# A nanobody against a nematode C2 domain-containing protein

Our story began at an aspartate. It sat on a strand of the target, a C2 domain-containing protein from Strongyloidea, and the starting nanobody met it with a salt bridge, hydrogen bonds and aromatic packing.

The target, possibly one domain of the full protein: MSHTIEISIAISDLAGVEHLARVNCVLWQNDTESEKNWRHLGTTNAAVVINRSVDFEDKISFKYVFEKAQLIKIDICRLHDGETASGSDDVVGSCIFKVDELIGSFGLQLRRSLL

The starting nanobody: QVQLVESGGGLVQAGGSLRLSCAASGNITGIKVYGWYRQTPGSQRELVATIAFFRFLPAGNTNYVDSVKGRFTISGDNAKNTVYLQMSSLKPEDTAVYYCNLALYKGSTPEASSYWGQGTQVTVSS

Backbone model:
């Protein structure tokens, strides 16, 4: 049995980028035992950083499989000079969470620090 | 179209307080950055404080220039598209015309649509 989940992403206190910098998020999923088995899940459109904060209008959808461990990694990527999307080369922050943590969270909201 | 109306200026003795208000109306969408600026004759318009409202963050994000930190507080009622500048411990050098600005950021572009009020005079006597 699987269910589709949509998530929205917002960031505060983002370090390493200037005011009005453009960033996006690249999301990866790992539902295996290997720590290196990340599959691309989705990528947000670019958004503008205002006073070290940013949010994204895009919602990212993925399947939640009951009884399976699922990890999501979110990479925050700095976009340069006319870029519309980026890969992982310009990552300025990252976090990993378990989908079960989000599903079990109060109000379906999860806050994680960037590494 | 967006319109901004400032109010609350006036004459006050040094050490006193004033509260400025800025009400915005019109088609207001996107990330909203309100700013208070001030200008004296012969000088460029100077930023005083900003407050930013995001779609998914719980509180407005504020910034101040060093010369007003601890004395001025910007706040807002996002539902009413209204922001305030509480000015305390006023000094003669705070005398200026104070302008409200709204910058609207939509999509991925760093350029904002920018709107200005007509300004309100603040005069601080010694």
């Amino acid at each position: 049995m699987s269910h589709t989940i949509e998530i929205s992403i917002a960031i505060s206190d983002l370090a390493g980028v200037e005011h009005l910098a453009r960033v996006n998020c690249v999301l990866w999923q790992n539902d295996t035992e290997s720590e290196k088995n990340w599959r691309h899940l989705g990528t947000t459109n670019a958004a503008v950083v205002i006073n070290r904060s940013v949010d994204f209008e895009d919602k990212i959808s993925f399947k939640y499989v009951f009884e399976k461990a699922q990890l999501i990694k979110i990479d925050i990527c700095r976009l340069h000079d006319g870029e519309t999307a980026s890969g992982s080369d310009d990552v300025v922050g990252s976090c990993i969470f378990k989908v079960d943590e989000l599903i079990g969270s109060f109000g379906l909201q999860l806050r994680r620090s960037l590494l | 179209q967006v319109q901004l109306v400032e109010s609350g200026g006036g004459l006050v003795q040094a050490g006193g307080s004033l509260r400025l208000s800025c009400a915005a109306s019109g088609n207001i969408t996107g990330i909203k950055v309100y700013g208070w600026y001030r200008q004296t004759p012969g000088s460029q318009r100077e930023l005083v404080a900003t407050i930013a409202f995001f779609r998914f963050l719980p509180a407005g994000n504020t910034n101040y220039v060093d010369s007003v930190k601890g004395r001025f507080t910007i706040s807002g009622d996002n539902a009413k598209n209204t922001v305030y500048l509480q000015m305390s411990s006023l000094k003669p050098e705070d005398t200026a015309v104070y302008y409200c600005n709204l910058a609207l950021y939509k999509g991925s572009t760093p350029e904002a649509s920018s709107y200005w009020g007509q300004g309100t005079q603040v005069t601080v006597s010694s």

Residues were numbered sequentially along each chain, without an antibody numbering scheme. Every structure here was computed, and the effect of each substitution was inferred from a predicted interface, never measured.

That aspartate was the target's D55, and around it gathered F54, R55 and F56 of the binder's CDR2. The binder's CDR3 reached the target's L20, R22, A46 and I50. Each candidate was made from the best design so far, the working design, and compared with it.

## 1. F54I and L57F

Together, F54I and L57F made predicted binding much weaker. In CDR2, F54 had rested on the target's I50, S53, V54 and D55, and L57 on its A10. The candidate traded one ring away and added another, and it could not be placed reliably. We could blame neither substitution alone, and kept neither.

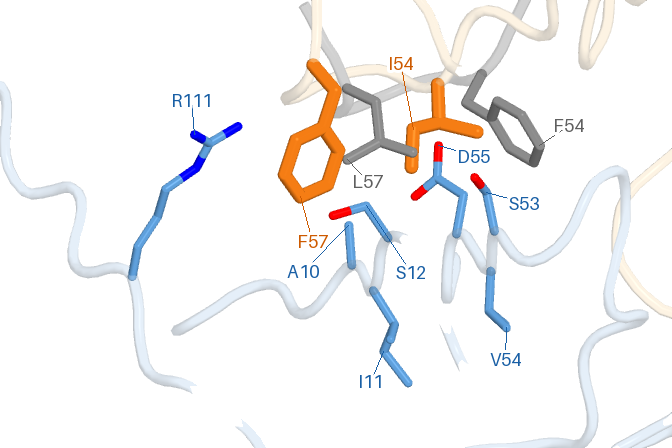
F54I and L57F near target A10, S53, V54 and D55, with old side chains gray, new ones orange and target residues blue. Dashes in these pictures mark polar contacts in a single prediction; the description keeps to bonds found in a majority of the models.

## 2. Y105L and S108N

Y105L with S108N was flagged for a predicted loss of affinity. In CDR3, Y105 had lain against the target's hydrophobic L20 and I50, while S108 touched A46 and hydrogen-bonded through its backbone to R22. Leucine might have covered less of that greasy surface, but with two changes and no trustworthy pose, that remained a guess.

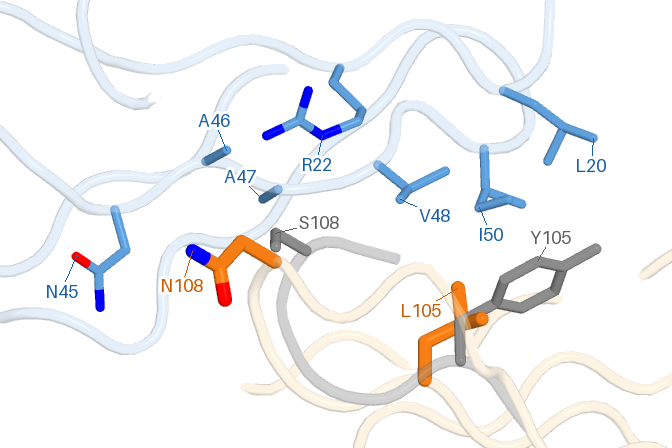
Y105L and S108N beside target L20, R22, A46 and I50.

## 3. Y105M and G107V

Next to the working design, the Y105M and G107V candidate was predicted to bind far worse. Flexible methionine replaced the ring on the target's L20 and I50, and valine replaced a glycine that had only grazed A46 and A47. No dependable pose emerged. Losing the ring or stiffening CDR3 could have been responsible, and we stayed with the starting sequence.

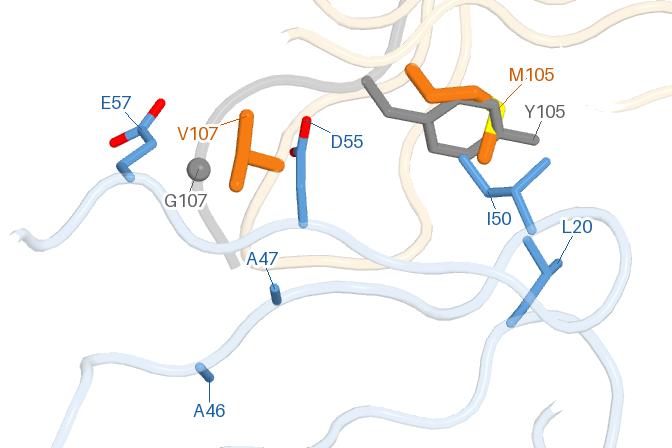
Y105M and G107V near target L20, A46, A47 and I50.

## 4. F54Y

For F54Y, we expected weaker binding than the working design's. Just one hydroxyl had been added to the ring lying on the target's I50, S53, V54 and D55, yet the complex became uncertain. A polar tip was perhaps unwelcome beside isoleucine and valine, so phenylalanine stayed.

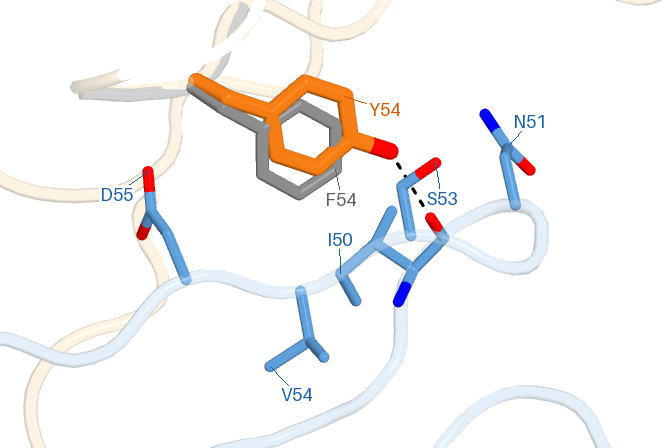
F54Y beside target I50, S53, V54 and D55.

## 5. P110F

In silico, the affinity of P110F was on par with the working design's. This CDR3 proline had only brushed the target's L20, R22 and V48, whereas phenylalanine packed against R22, A46 and A47. There was evidently room for a larger side chain, but the extra contact brought no clear benefit and was not adopted.

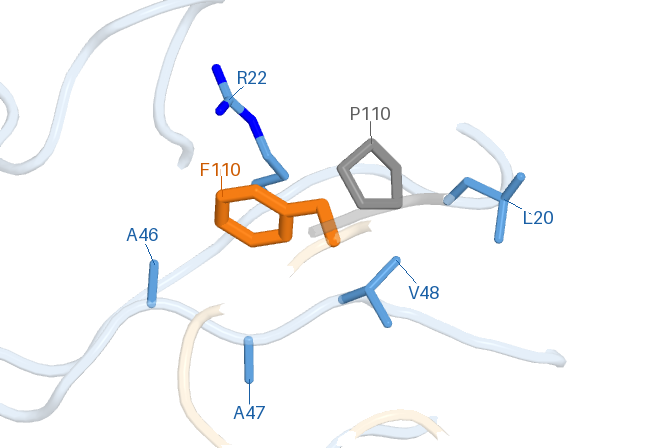
P110F near target R22, A46, A47 and V48.

## 6. I31P and R55S

I31P and R55S, in the binder's CDR1 and CDR2, sharply weakened predicted binding. I31 had scarcely reached the target's I50 and D55, but R55 had formed salt bridges with D55 and E57. Serine could supply neither the reach nor the charge, a tempting explanation. Still, proline might also have distorted CDR1, and the pose was too uncertain to decide.

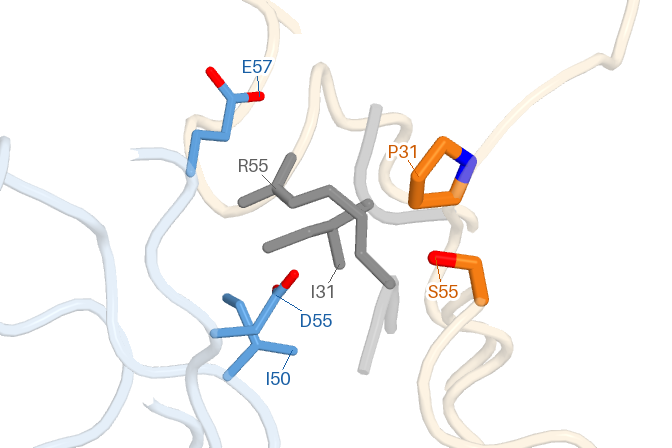
I31P and R55S with target I50, D55 and E57.

## 7. S108V

S108V made predicted binding essentially no different. The serine's backbone hydrogen bond to the target's R22 disappeared, and valine merely skimmed R22, A46, A47 and V48. Meanwhile, the binder's G107 gained a backbone hydrogen bond with target V48, and its I31 and P110 settled against I50 and L20, respectively. Gains and losses apparently cancelled, and we kept serine.

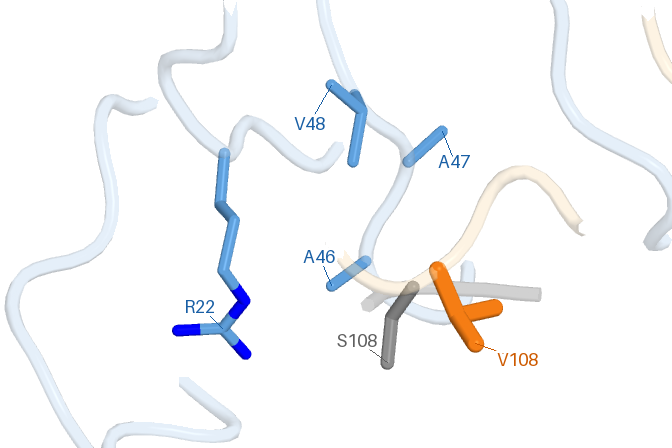
S108V near target R22, A46, A47 and V48.

## 8. F56Y

F56Y was flagged for a predicted gain in affinity. Like the phenylalanine before it, this CDR2 tyrosine packed against the target's S8 and D55 and hydrogen-bonded to D55 through its backbone. A hydroxyl might have suited those polar surroundings, though the unchanged contacts did not explain the gain. Y56 entered the working design.

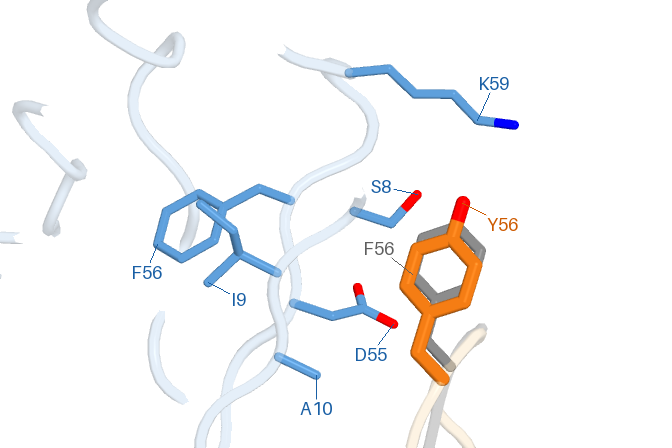
F56Y beside target S8, A10, D55 and K59.

## 9. F54V

Next to the working design, now carrying Y56, F54V was predicted to bind about equally well. The pose shifted, however. Valine sat on the target's S12, S53 and D55, while the binder's I31 took up I50, S53 and V54. Binder R55 lost its backbone hydrogen bond to D55 and its packing on E57, and Y56 left S8. The rearrangement seemed to compensate for the missing ring without improving on it, so F54 stayed.

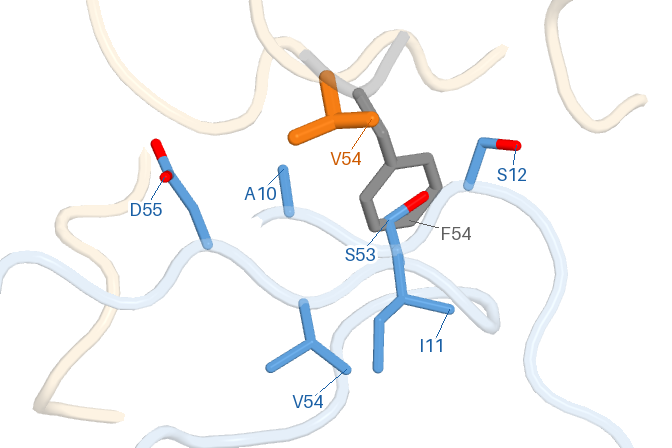
F54V near target S12, S53, V54 and D55, with the old binder laid onto the new pose.

## 10. S108R and P110L

For S108R with P110L, we expected stronger binding than the working design's. Position 108 left the target's R22 and A46, and its arginine lay along N45 and E57 and formed a salt bridge with D58. Leucine turned proline's glancing contact into packing on R22, A46, A47 and V48.

Elsewhere, the binder's V33 met target I50, its T50 hydrogen-bonded to N51, its N61 rearranged its bond with N51, and its Y105 left L20. A positive charge beside acids and a hydrophobe on a mostly nonpolar patch both made sense, but this candidate could not divide the credit. We carried both forward.

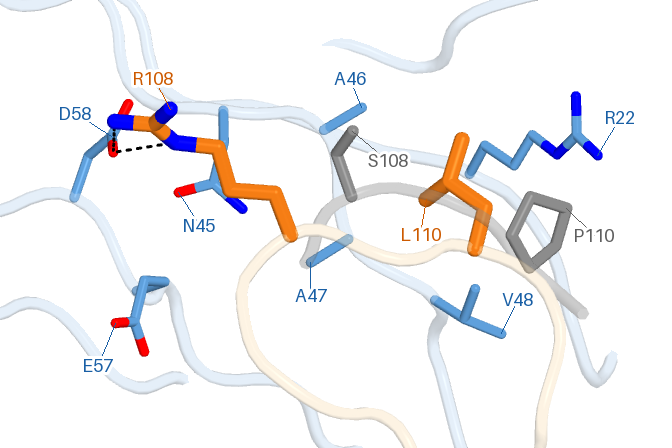
S108R and P110L near target R22, A46, V48, E57 and D58, with the old binder laid onto the new pose.

## 11. F54Q and Y56R

In silico, affinity with F54Q and Y56R fell far below the working design's. Both CDR2 rings flanking the target's D55 were gone, one from beside I50 and V54, the other from S8. Flexible polar chains were plausibly poor replacements for flat packing surfaces, but no credible pose emerged, and their effects could not be separated.

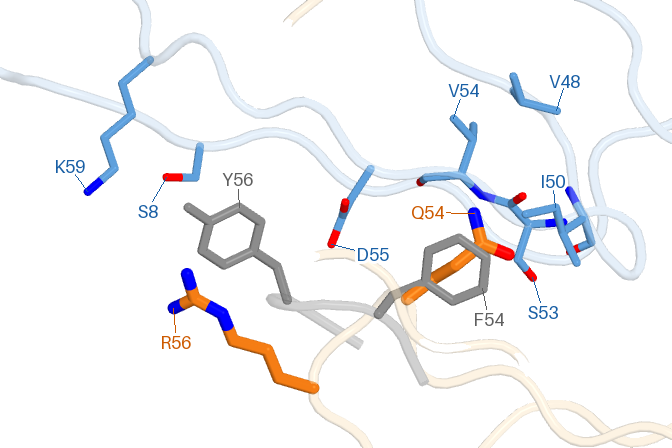
F54Q and Y56R near target S8, I50, V54 and D55, with the candidate laid onto the earlier design's pose.

## 12. Y56H

Y56H in the binder's CDR2 greatly weakened predicted binding. Tyrosine had packed on the target's S8 and D55, and with histidine the binder could no longer be positioned with confidence. Since phenylalanine had also supported a pose, we inferred that the site favored a larger, less polar ring than imidazole. Tyrosine remained.

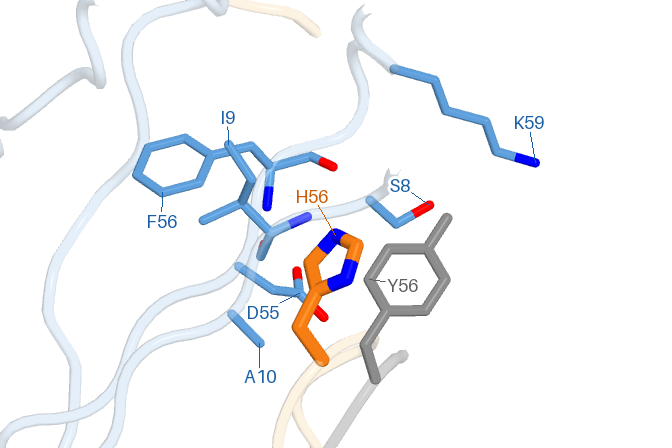
Y56H near target S8, D55 and K59, with the candidate laid onto the earlier design's pose.

## 13. I31V

I31V made predicted binding stronger. This CDR1 isoleucine had lightly touched the target's I50 and D55, and valine, one carbon smaller, brushed only D55. No new contact accounted for the improvement, although a smaller residue might have let the neighboring loops settle more comfortably. V31 joined the working design.

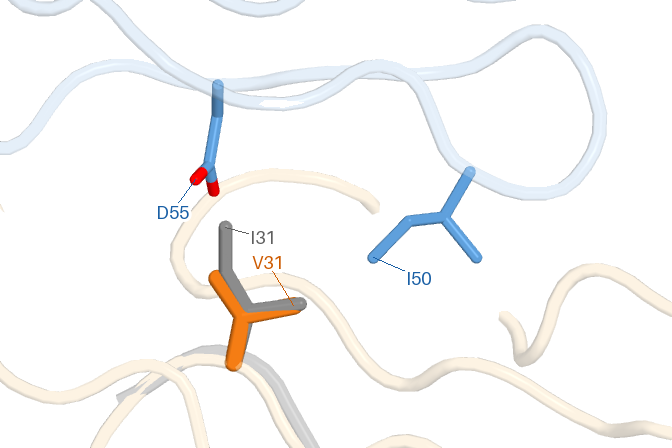
I31V near target I50 and D55.

## 14. F54Y

F54Y, now in the updated working design, was flagged for a large predicted loss of affinity. This time we had a pose to inspect. Tyrosine hydrogen-bonded to the backbone of the target's I50 and S53 and still packed on S53, V54 and D55, but it no longer packed on I50. The new bonds apparently did not repay the cost of burying a hydroxyl and giving up that hydrophobic contact.

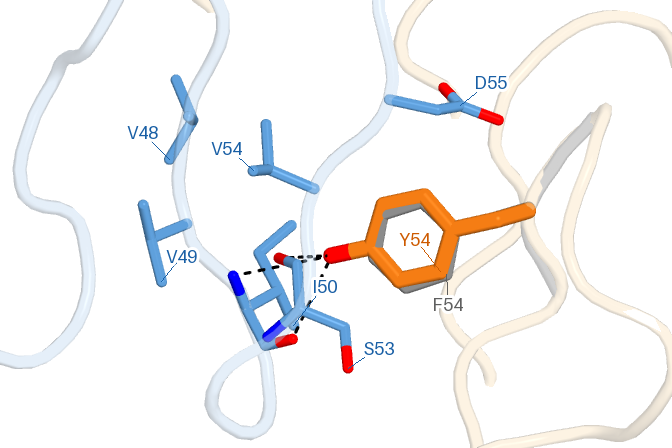
F54Y against target I50, S53, V54 and D55.

## 15. R108S

Next to the working design, R108S was predicted to bind worse. Restoring serine removed the salt bridge to the target's D58 and left only faint contact with N45, A46 and E57. A new hydrogen bond from the binder's G107 backbone to E57 did not make up the difference. This reversion isolated the arginine's contribution, probably its reach and charge, and we kept it.

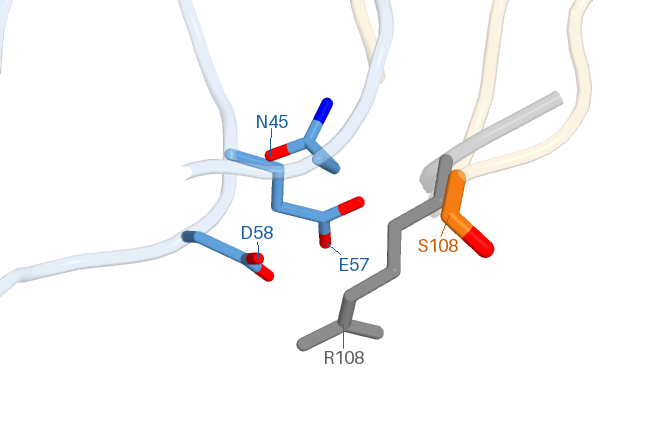
R108S near target N45, E57 and D58.

## 16. L110S

For L110S, we expected much weaker binding than the working design's. Serine hydrogen-bonded to the target's R22 but gave up leucine's packing on R22, A46, A47 and V48, and the binder's R108 lost its packing on E57. Proline, phenylalanine and leucine had all offered nonpolar surface here, which a small polar residue seemingly could not replace. Leucine stayed.

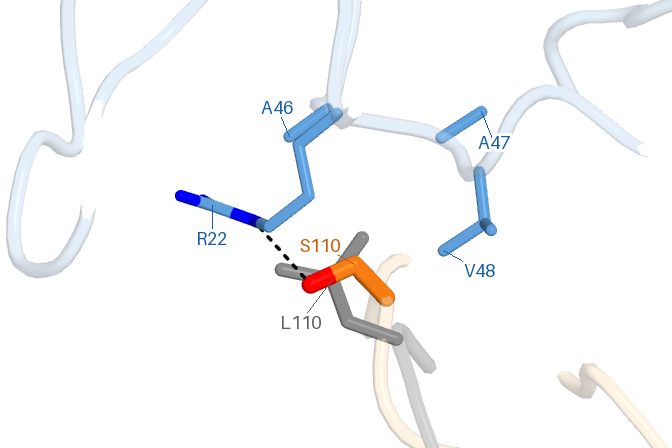
L110S beside target R22, A46, A47 and V48.

## 17. F54L

In silico, the affinity of F54L declined relative to the working design's. Leucine kept contact with the target's S53, V54 and D55 but not I50, which the binder's A52 now touched instead. Hydrophobicity alone seemed insufficient in this pose, given that valine had broken even earlier with a shifted binder. We retained the ring.

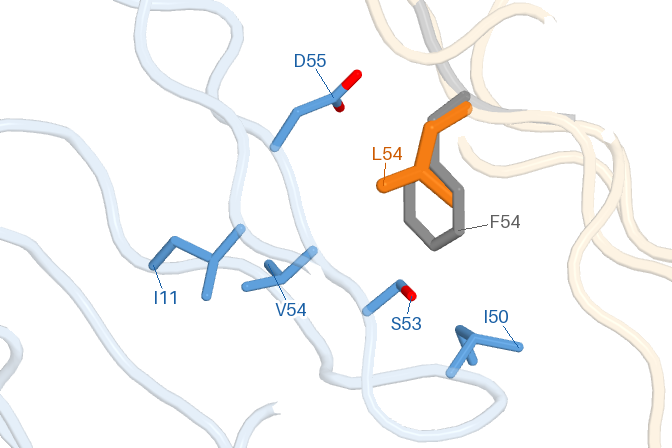
F54L near target I50, S53, V54 and D55.

## 18. F54K

F54K in the binder's CDR2 severely weakened predicted binding. Lysine might have seemed a natural partner for the target's D55, but the phenylalanine it replaced had also covered I50, S53 and V54. No reliable complex emerged. A flexible, charged chain was probably ill suited to that partly hydrophobic surface, and it was dropped.

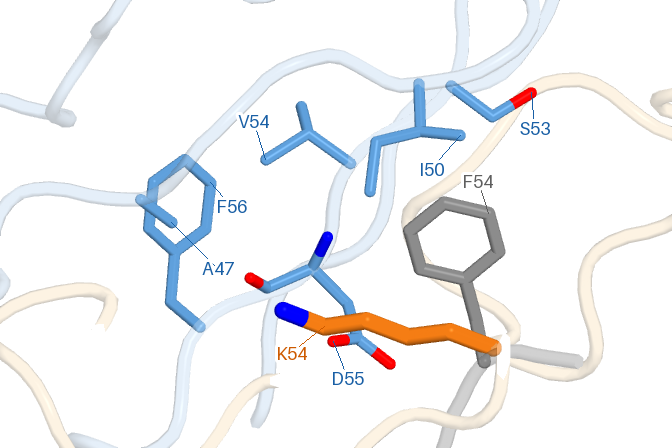
F54K near target I50, S53, V54 and D55, with the candidate laid onto the earlier design's pose.

## What this target wanted

The best design overall was candidate 13, carrying I31V, F56Y, S108R and P110L. It was predicted to bind far better than the start, with a confidently modelled interface.

Its sequence: QVQLVESGGGLVQAGGSLRLSCAASGNITGVKVYGWYRQTPGSQRELVATIAFFRYLPAGNTNYVDSVKGRFTISGDNAKNTVYLQMSSLKPEDTAVYYCNLALYKGRTLEASSYWGQGTQVTVSS

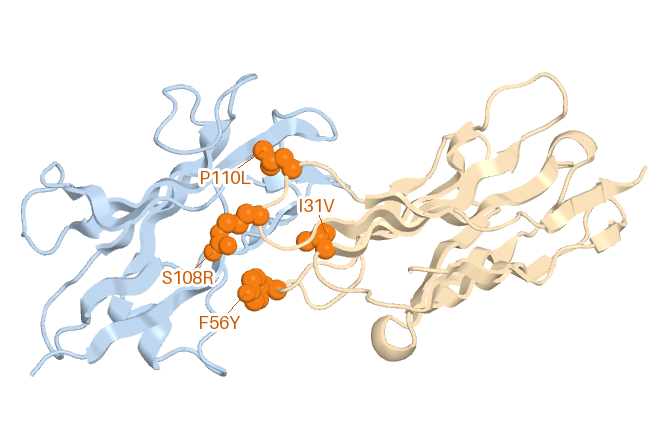
The final complex, with the target pale blue, the binder pale orange and side chains that differ from the start shown as orange spheres.

Around the target's D55, the predictions favored a CDR2 with phenylalanine at 54 reaching I50, tyrosine at 56 against S8, and arginine at 55 pairing with D55 and E57. In CDR3, they favored arginine at 108 for the target's D58 and leucine at 110 across R22 and A46 to V48. Binder Y105 covered target V48 and I50, although it and R55 were only ever replaced alongside other residues. In CDR1, valine was preferred to isoleucine at 31, for reasons the contacts left open.

The predictions argued against a hydroxyl or positive charge at binder position 54, histidine at 56, and serine at 108 or 110. Leucine at 54 also fell short, and valine there only broke even in a shifted pose. Above all, they discouraged trading nonpolar packing for hydrogen bonds, since at both 54 and 110 that exchange came with a large loss in predicted binding.